# A minibinder meets a Parcubacteria HTH protein

Let's begin with a single phenylalanine on the target, surrounded by side chains from the binder's sheet, a loop and a helix. It belongs to an HTH cro/C1-type domain-containing protein from the Parcubacteria group, and our binder is an 87-residue minibinder. Every structure and binding outcome here is a model's prediction, not an observation.

Here is the target: MKSKIKTYKTKSGVEYVLFADMKRVALQNPAFRKEYDALGPKYALISAMLDARNKKGMTQAEIAHRAGTTQSAIARFESGRTNPTLEFASRLSRALGARLEIRLLK

And here is our starting design: SEEEEEEIEKLVDKLAKNASSLFKDGDYIAVKSRKLKSGKKVYFIFIRDPENPNKIYIFVAEKFDPSKDGHFLELLVKKIKLVLENQ

Predicted starting complex, target first:
Amino acid sequence: MKSKIKTYKTKSGVEYVLFADMKRVALQNPAFRKEYDALGPKYALISAMLDARNKKGMTQAEIAHRAGTTQSAIARFESGRTNPTLEFASRLSRALGARLEIRLLK
Amino acid sequence: SEEEEEEIEKLVDKLAKNASSLFKDGDYIAVKSRKLKSGKKVYFIFIRDPENPNKIYIFVAEKFDPSKDGHFLELLVKKIKLVLENQ
């Protein structure tokens, strides 16, 4: 009785929601938005590094060797389970042949 | 279109019939894609409620980017009741 998201129902009675609507509603929730924004920089970094590694066709082990770290450290970073240091991010970007740039946006 | 909506609804019904089998062991998120007759790719996102595993939420998306939407989904799994109850 409290839902404000449009719920669709198939002829068989299965309920579903449009993902775009769920994203809009979730990101309008202040508590959700606060947590989402706090995770944004980390996941943006992970996504960028993963894209760069995949474009070069490199394995986690190969990038770990070039970055002077272990494959397990790369795996934990790519899974989002660690908070990487700026030093770690810098070494990884160099191992990928990429330039890392951080901007503060208003 | 009405034709695409009906096609999407049939796919929802088909996938939902065995929704529990769509998840890998221990996962709370399953994403499936299908091509419509038009060639358009549509995504079907299934989220299992961590507090009630028999409850599965179904979302339909015409745009879905696994790299950008993935962390949204991980957070959504944890907060889905919060979001739905505050609507």

That phenylalanine is the target's F19. The binder's third strand pairs with the backbone of target V17 and F19, its first helix lies against target T10, V14 and Y16, and its second helix covers target F19, M22, F32 and Y36. Each mutant is built on the running best and compared with it.

## 1. K to A at position 79

The binder's K79, in the second helix, rests against target F32 and forms a salt bridge with target E35. The predicted binding call for alanine is no change. A79 still reaches F32, though the bridge goes and binder V83 slips off F32. The bridge seems dispensable, and we keep the starting design.

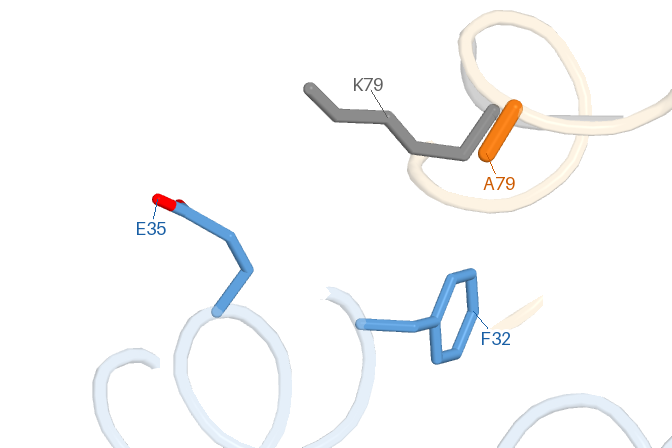
K to A at position 79 beside target F32 and E35, with the old side chain gray, the new one orange and target residues blue. In every panel, a dashed line is a polar contact in that particular model; some don't hold up in repeat predictions, and the text doesn't count them.

## 2. K to E at position 79

Now we reverse the charge on that lysine, next to target F32 and E35. The computed annotation is affinity-neutral. E79 keeps the F32 contact without the bridge, so charge here probably matters little. K79 stays.

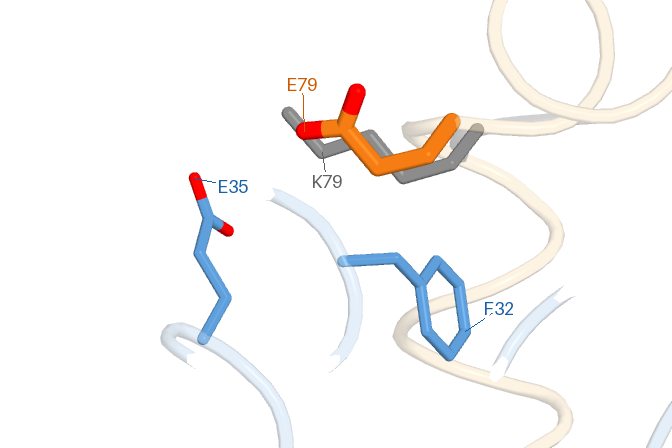
K to E at position 79, with target F32 and E35.

## 3. L to N at position 82

Further along the helix, binder L82 only grazes target N29 and A31. Under this change, predicted affinity hardly moves. The asparagine finds no lasting contact, and there was presumably little to lose. We keep leucine.

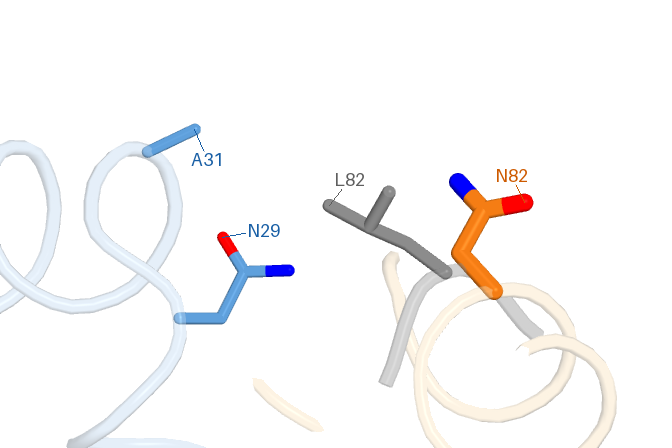
L to N at position 82, with target N29 and A31.

## 4. N to S at position 86

Near the helix's end, binder N86 brushes target N29. In this binder, serine is not predicted to alter binding. It does hydrogen-bond to N29, but a bond at the rim may simply replace one with water. We leave it behind.

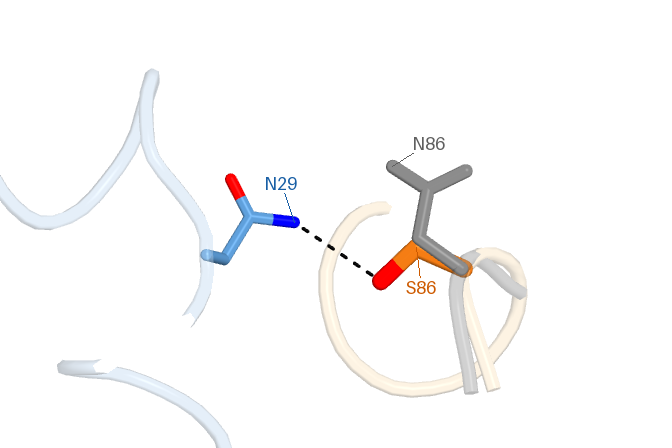
N to S at position 86, with target N29.

## 5. H to Q at position 71

Early in the same helix, binder H71 leans on target Y36 and Y43. Carrying glutamine, the modelled complex appears more stable than the running best.

Q71 keeps both tyrosines, adds target L39 and hydrogen-bonds to the backbone of Y36. Binder E74 also engages, touching L39, forming a salt bridge with target K42 and hydrogen-bonding to Y43. The flexible amide may reach a backbone partner that the ring cannot, while letting its neighbour settle. This becomes the running best.

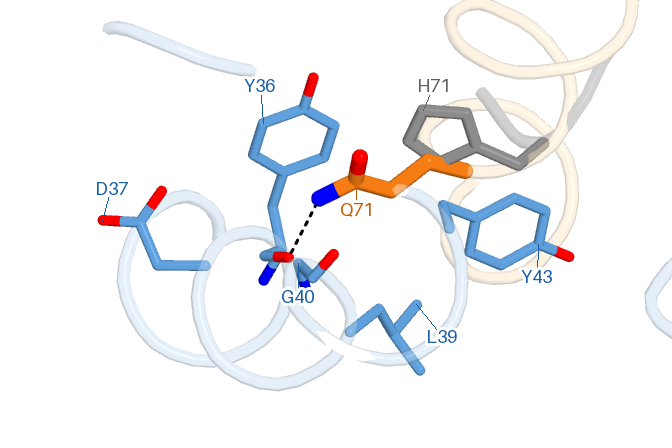
H to Q at position 71, with target Y36, L39 and Y43.

## 6. E to V at position 74

Take that neighbour, binder E74, with its links to target L39, K42 and Y43. The predicted binding call for valine is a loss. V74 has no stable hold on the target, and binder Q71 loses Y36, backbone bond included. A new hydrogen bond from binder E9 to target Y16 doesn't compensate. Glutamate's reach and charge probably support this whole patch, so E74 stays.

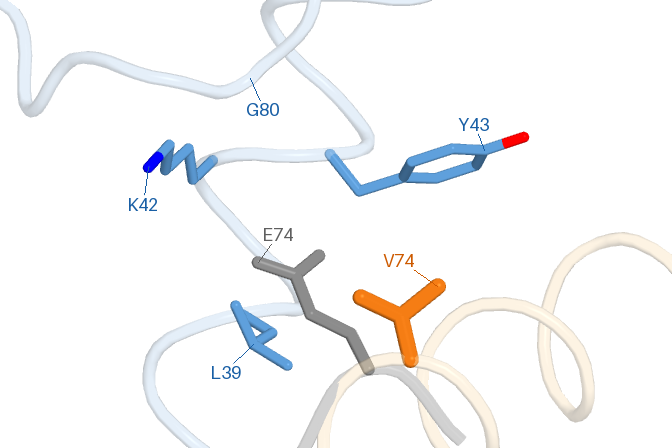
E to V at position 74, with target L39, K42 and Y43.

## 7. Q to Y at position 71

Binder Q71 sits among target Y36, L39 and Y43, bonded to the Y36 backbone. The computed annotation for tyrosine is affinity-reducing. Y71 keeps those neighbours and even hydrogen-bonds to Y36, but the backbone bond is gone, and binder E74 loses its L39 contact, salt bridge and hydrogen bond. Perhaps the ring disrupts the arrangement that glutamine allows. We keep Q71.

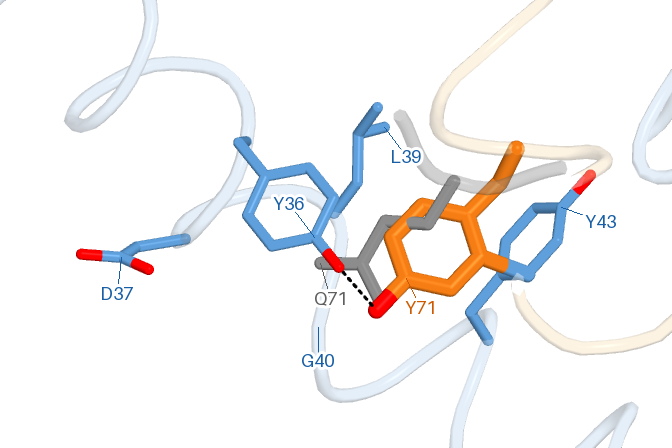
Q to Y at position 71, with target Y36, L39 and Y43.

## 8. Q to V at position 71

What about a small, branched side chain in glutamine's place, against target Y36, L39 and Y43? Under this change, predicted affinity moves downward. V71 touches L39 and Y43 but misses Y36. Binder L75 picks up L39, while binder E74 loses it and binder F72 loses target M22 and L27. Valine seems too short, and its side chain cannot hydrogen-bond. Q71 remains.

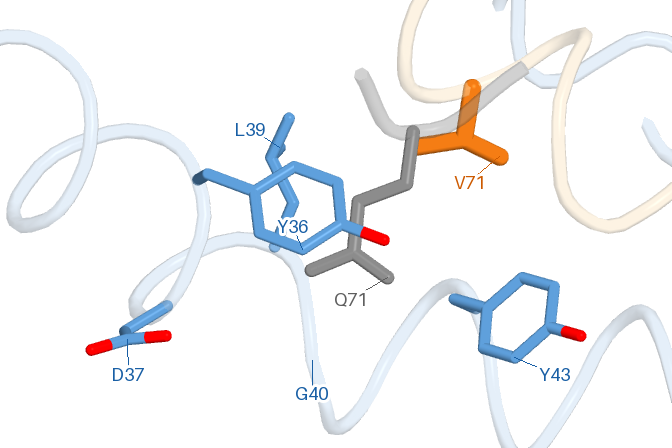
Q to V at position 71, with target Y36, L39 and Y43.

## 9. L to V at position 75

One helical turn along, binder L75 lies against target F32, E35 and Y36. In this binder, valine is predicted to boost binding.

V75 touches the same residues, so look around it. Binder K78 gains a salt bridge with E35, binder K79 settles against E35, and binder L76 against F32, although binder E74 loses its packing against target Y43. The smaller side chain plausibly lets the helix seat more snugly. We carry V75 forward with Q71.

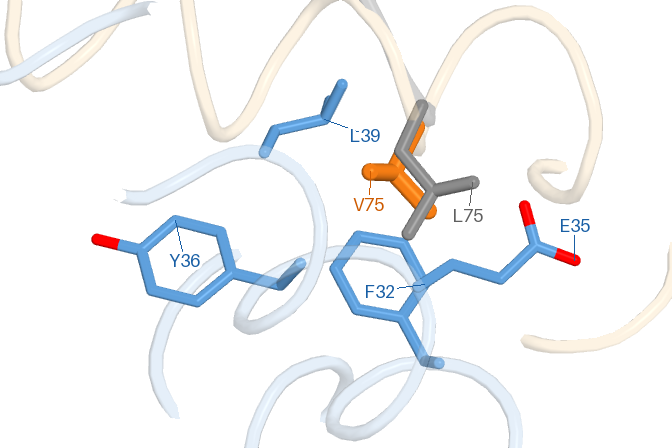
L to V at position 75, with target F32, E35 and Y36.

## 10. Q to L at position 71

Leucine is close in size to binder Q71, which contacts target Y36, L39 and Y43 and bonds to the Y36 backbone. Carrying leucine, the modelled complex appears far less stable than the running best.

L71 keeps the neighbours but has no hydrogen bond. Binder E74 loses target L39 and K42, and binder D27 loses a salt bridge with target R81. Filling the space is apparently not enough without the polar amide. We keep glutamine.

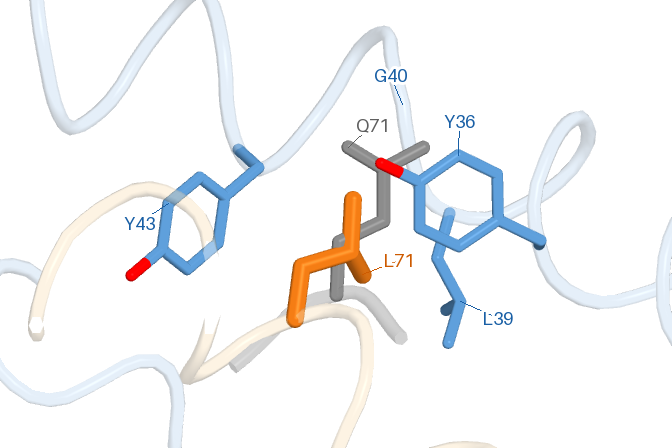
Q to L at position 71, with target Y36, L39 and Y43.

## 11. I to L at position 45

Over in the second strand, binder I45 touches target F19. The predicted binding call for leucine is no change. L45 meets the same ring, which suggests that either hydrophobic shape serves. Binder K78 loses its bridge to target E35 at no evident cost. I45 stays.

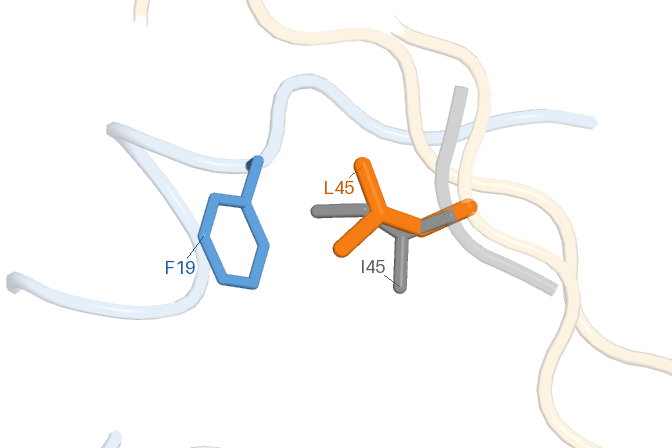
I to L at position 45, with target F19.

## 12. D to P at position 13

In the first helix, binder D13 rests on target T10 and hydrogen-bonds to both T10 and S12. The computed annotation for proline is affinity-neutral. P13 still touches T10, but the hydrogen bonds go, binder E9 loses T10, and binder A16 loses target V14. Proline also tends to disturb helices, and the contacts don't explain this tolerance. We keep D13.

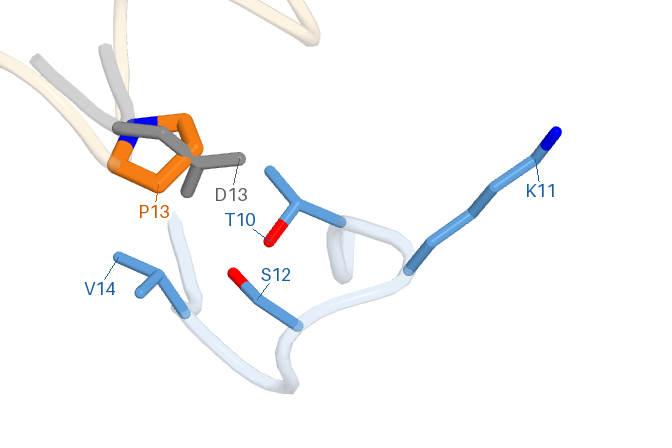
D to P at position 13, with target T10, S12 and V14.

## 13. V to P at position 60

Binder V60, in the third strand, touches target Y16 and makes backbone hydrogen bonds with target V17 and F19. Under this change, expected affinity stays about level. Proline has no backbone NH to donate, and the V17 bond disappears. The F19 bond and Y16 contact survive, and new contact with target L18 may compensate, even as binder F64 leaves F19. V60 remains.

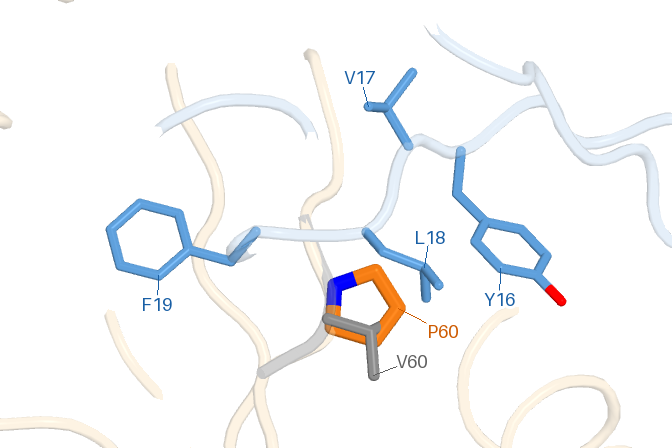
V to P at position 60, with target Y16, V17, L18 and F19.

## 14. K to L at position 24

In a binder loop, K24 sits near another positive charge, target R81. In this binder, leucine leaves predicted binding about the same. L24 removes the like-charge pairing but makes no lasting contact. Any repulsion was probably mild, and we keep K24.

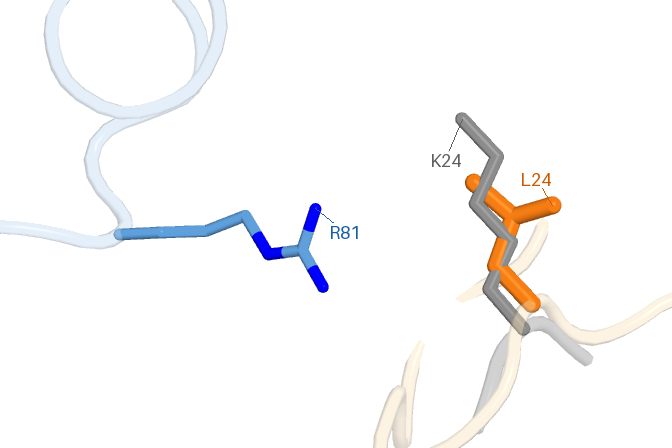
K to L at position 24, with target R81.

## 15. F to P at position 23

Next door in that loop, binder F23 has no consistent contact with the target. Carrying proline, the modelled complex appears about as stable as the running best. P23 makes none either, so this position seems to lie outside the interface. F23 stays.

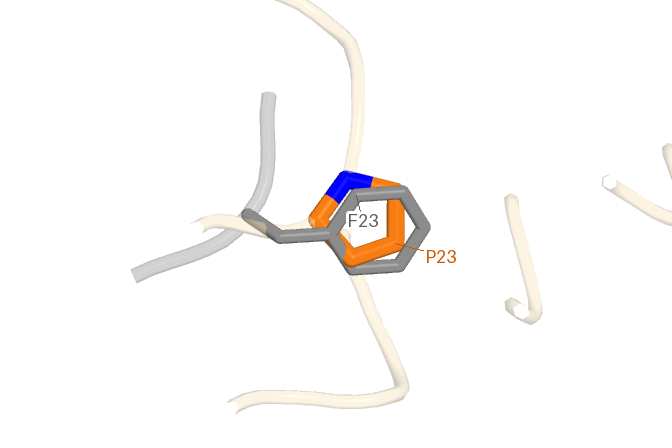
F to P at position 23, with no target residue near enough to draw.

## 16. Q to F at position 71

We return to binder Q71, bonded to the target's Y36 backbone and flanked by L39 and Y43. The predicted binding call for phenylalanine is a large loss.

F71 touches those residues and target G40 too, while binder V83 gains target V25 and N29. But the backbone bond is gone, and binder E74, F72 and D27 lose contacts with target L39, M22 and R81, respectively. Extra nonpolar contact seems a poor substitute for the amide. Q71 stays.

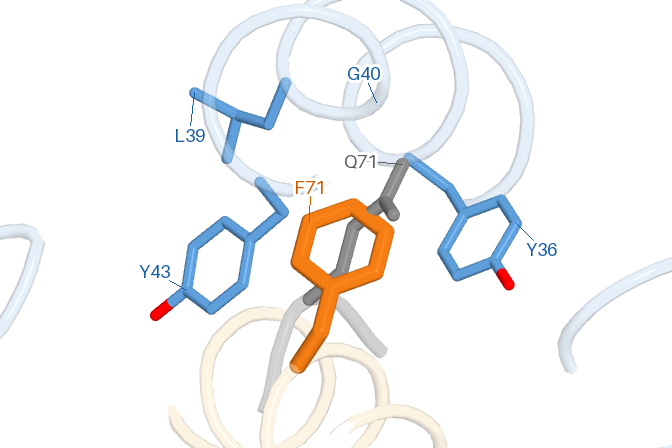
Q to F at position 71, with target Y36, L39, G40 and Y43.

## What this target wants

Our best design carries H to Q at position 71 and L to V at position 75, and it is predicted to bind far better than the start, with a confidently modelled interface.

Here is its sequence: SEEEEEEIEKLVDKLAKNASSLFKDGDYIAVKSRKLKSGKKVYFIFIRDPENPNKIYIFVAEKFDPSKDGQFLEVLVKKIKLVLENQ

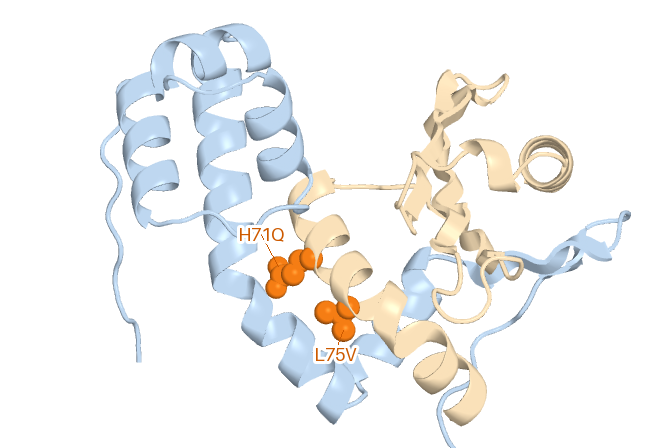
The whole final complex, with the target pale blue, the binder pale orange and the changed side chains, Q71 and V75, as orange spheres.

So what do the predictions favor? The best model keeps binder I58 and V60 paired with the target's strand, and hydrophobic binder residues, notably F59, F72, L73, L76 and V83, over the surface formed by target F19, M22 and F32. Most of that core goes unvaried, so we infer its role from contacts alone.

The clearest preferences lie on the binder's second helix. The predictions favor glutamine at 71, whose amide reaches the target's Y36 backbone; glutamate at 74, facing target K42 and Y43; and compact valine over leucine at 75. The changes tried at binder positions 13, 23, 24, 45, 60, 79, 82 and 86 make little predicted difference. The predictions steer us away from valine at 74, from histidine, tyrosine or valine at 71, and above all from leucine or phenylalanine in place of that glutamine.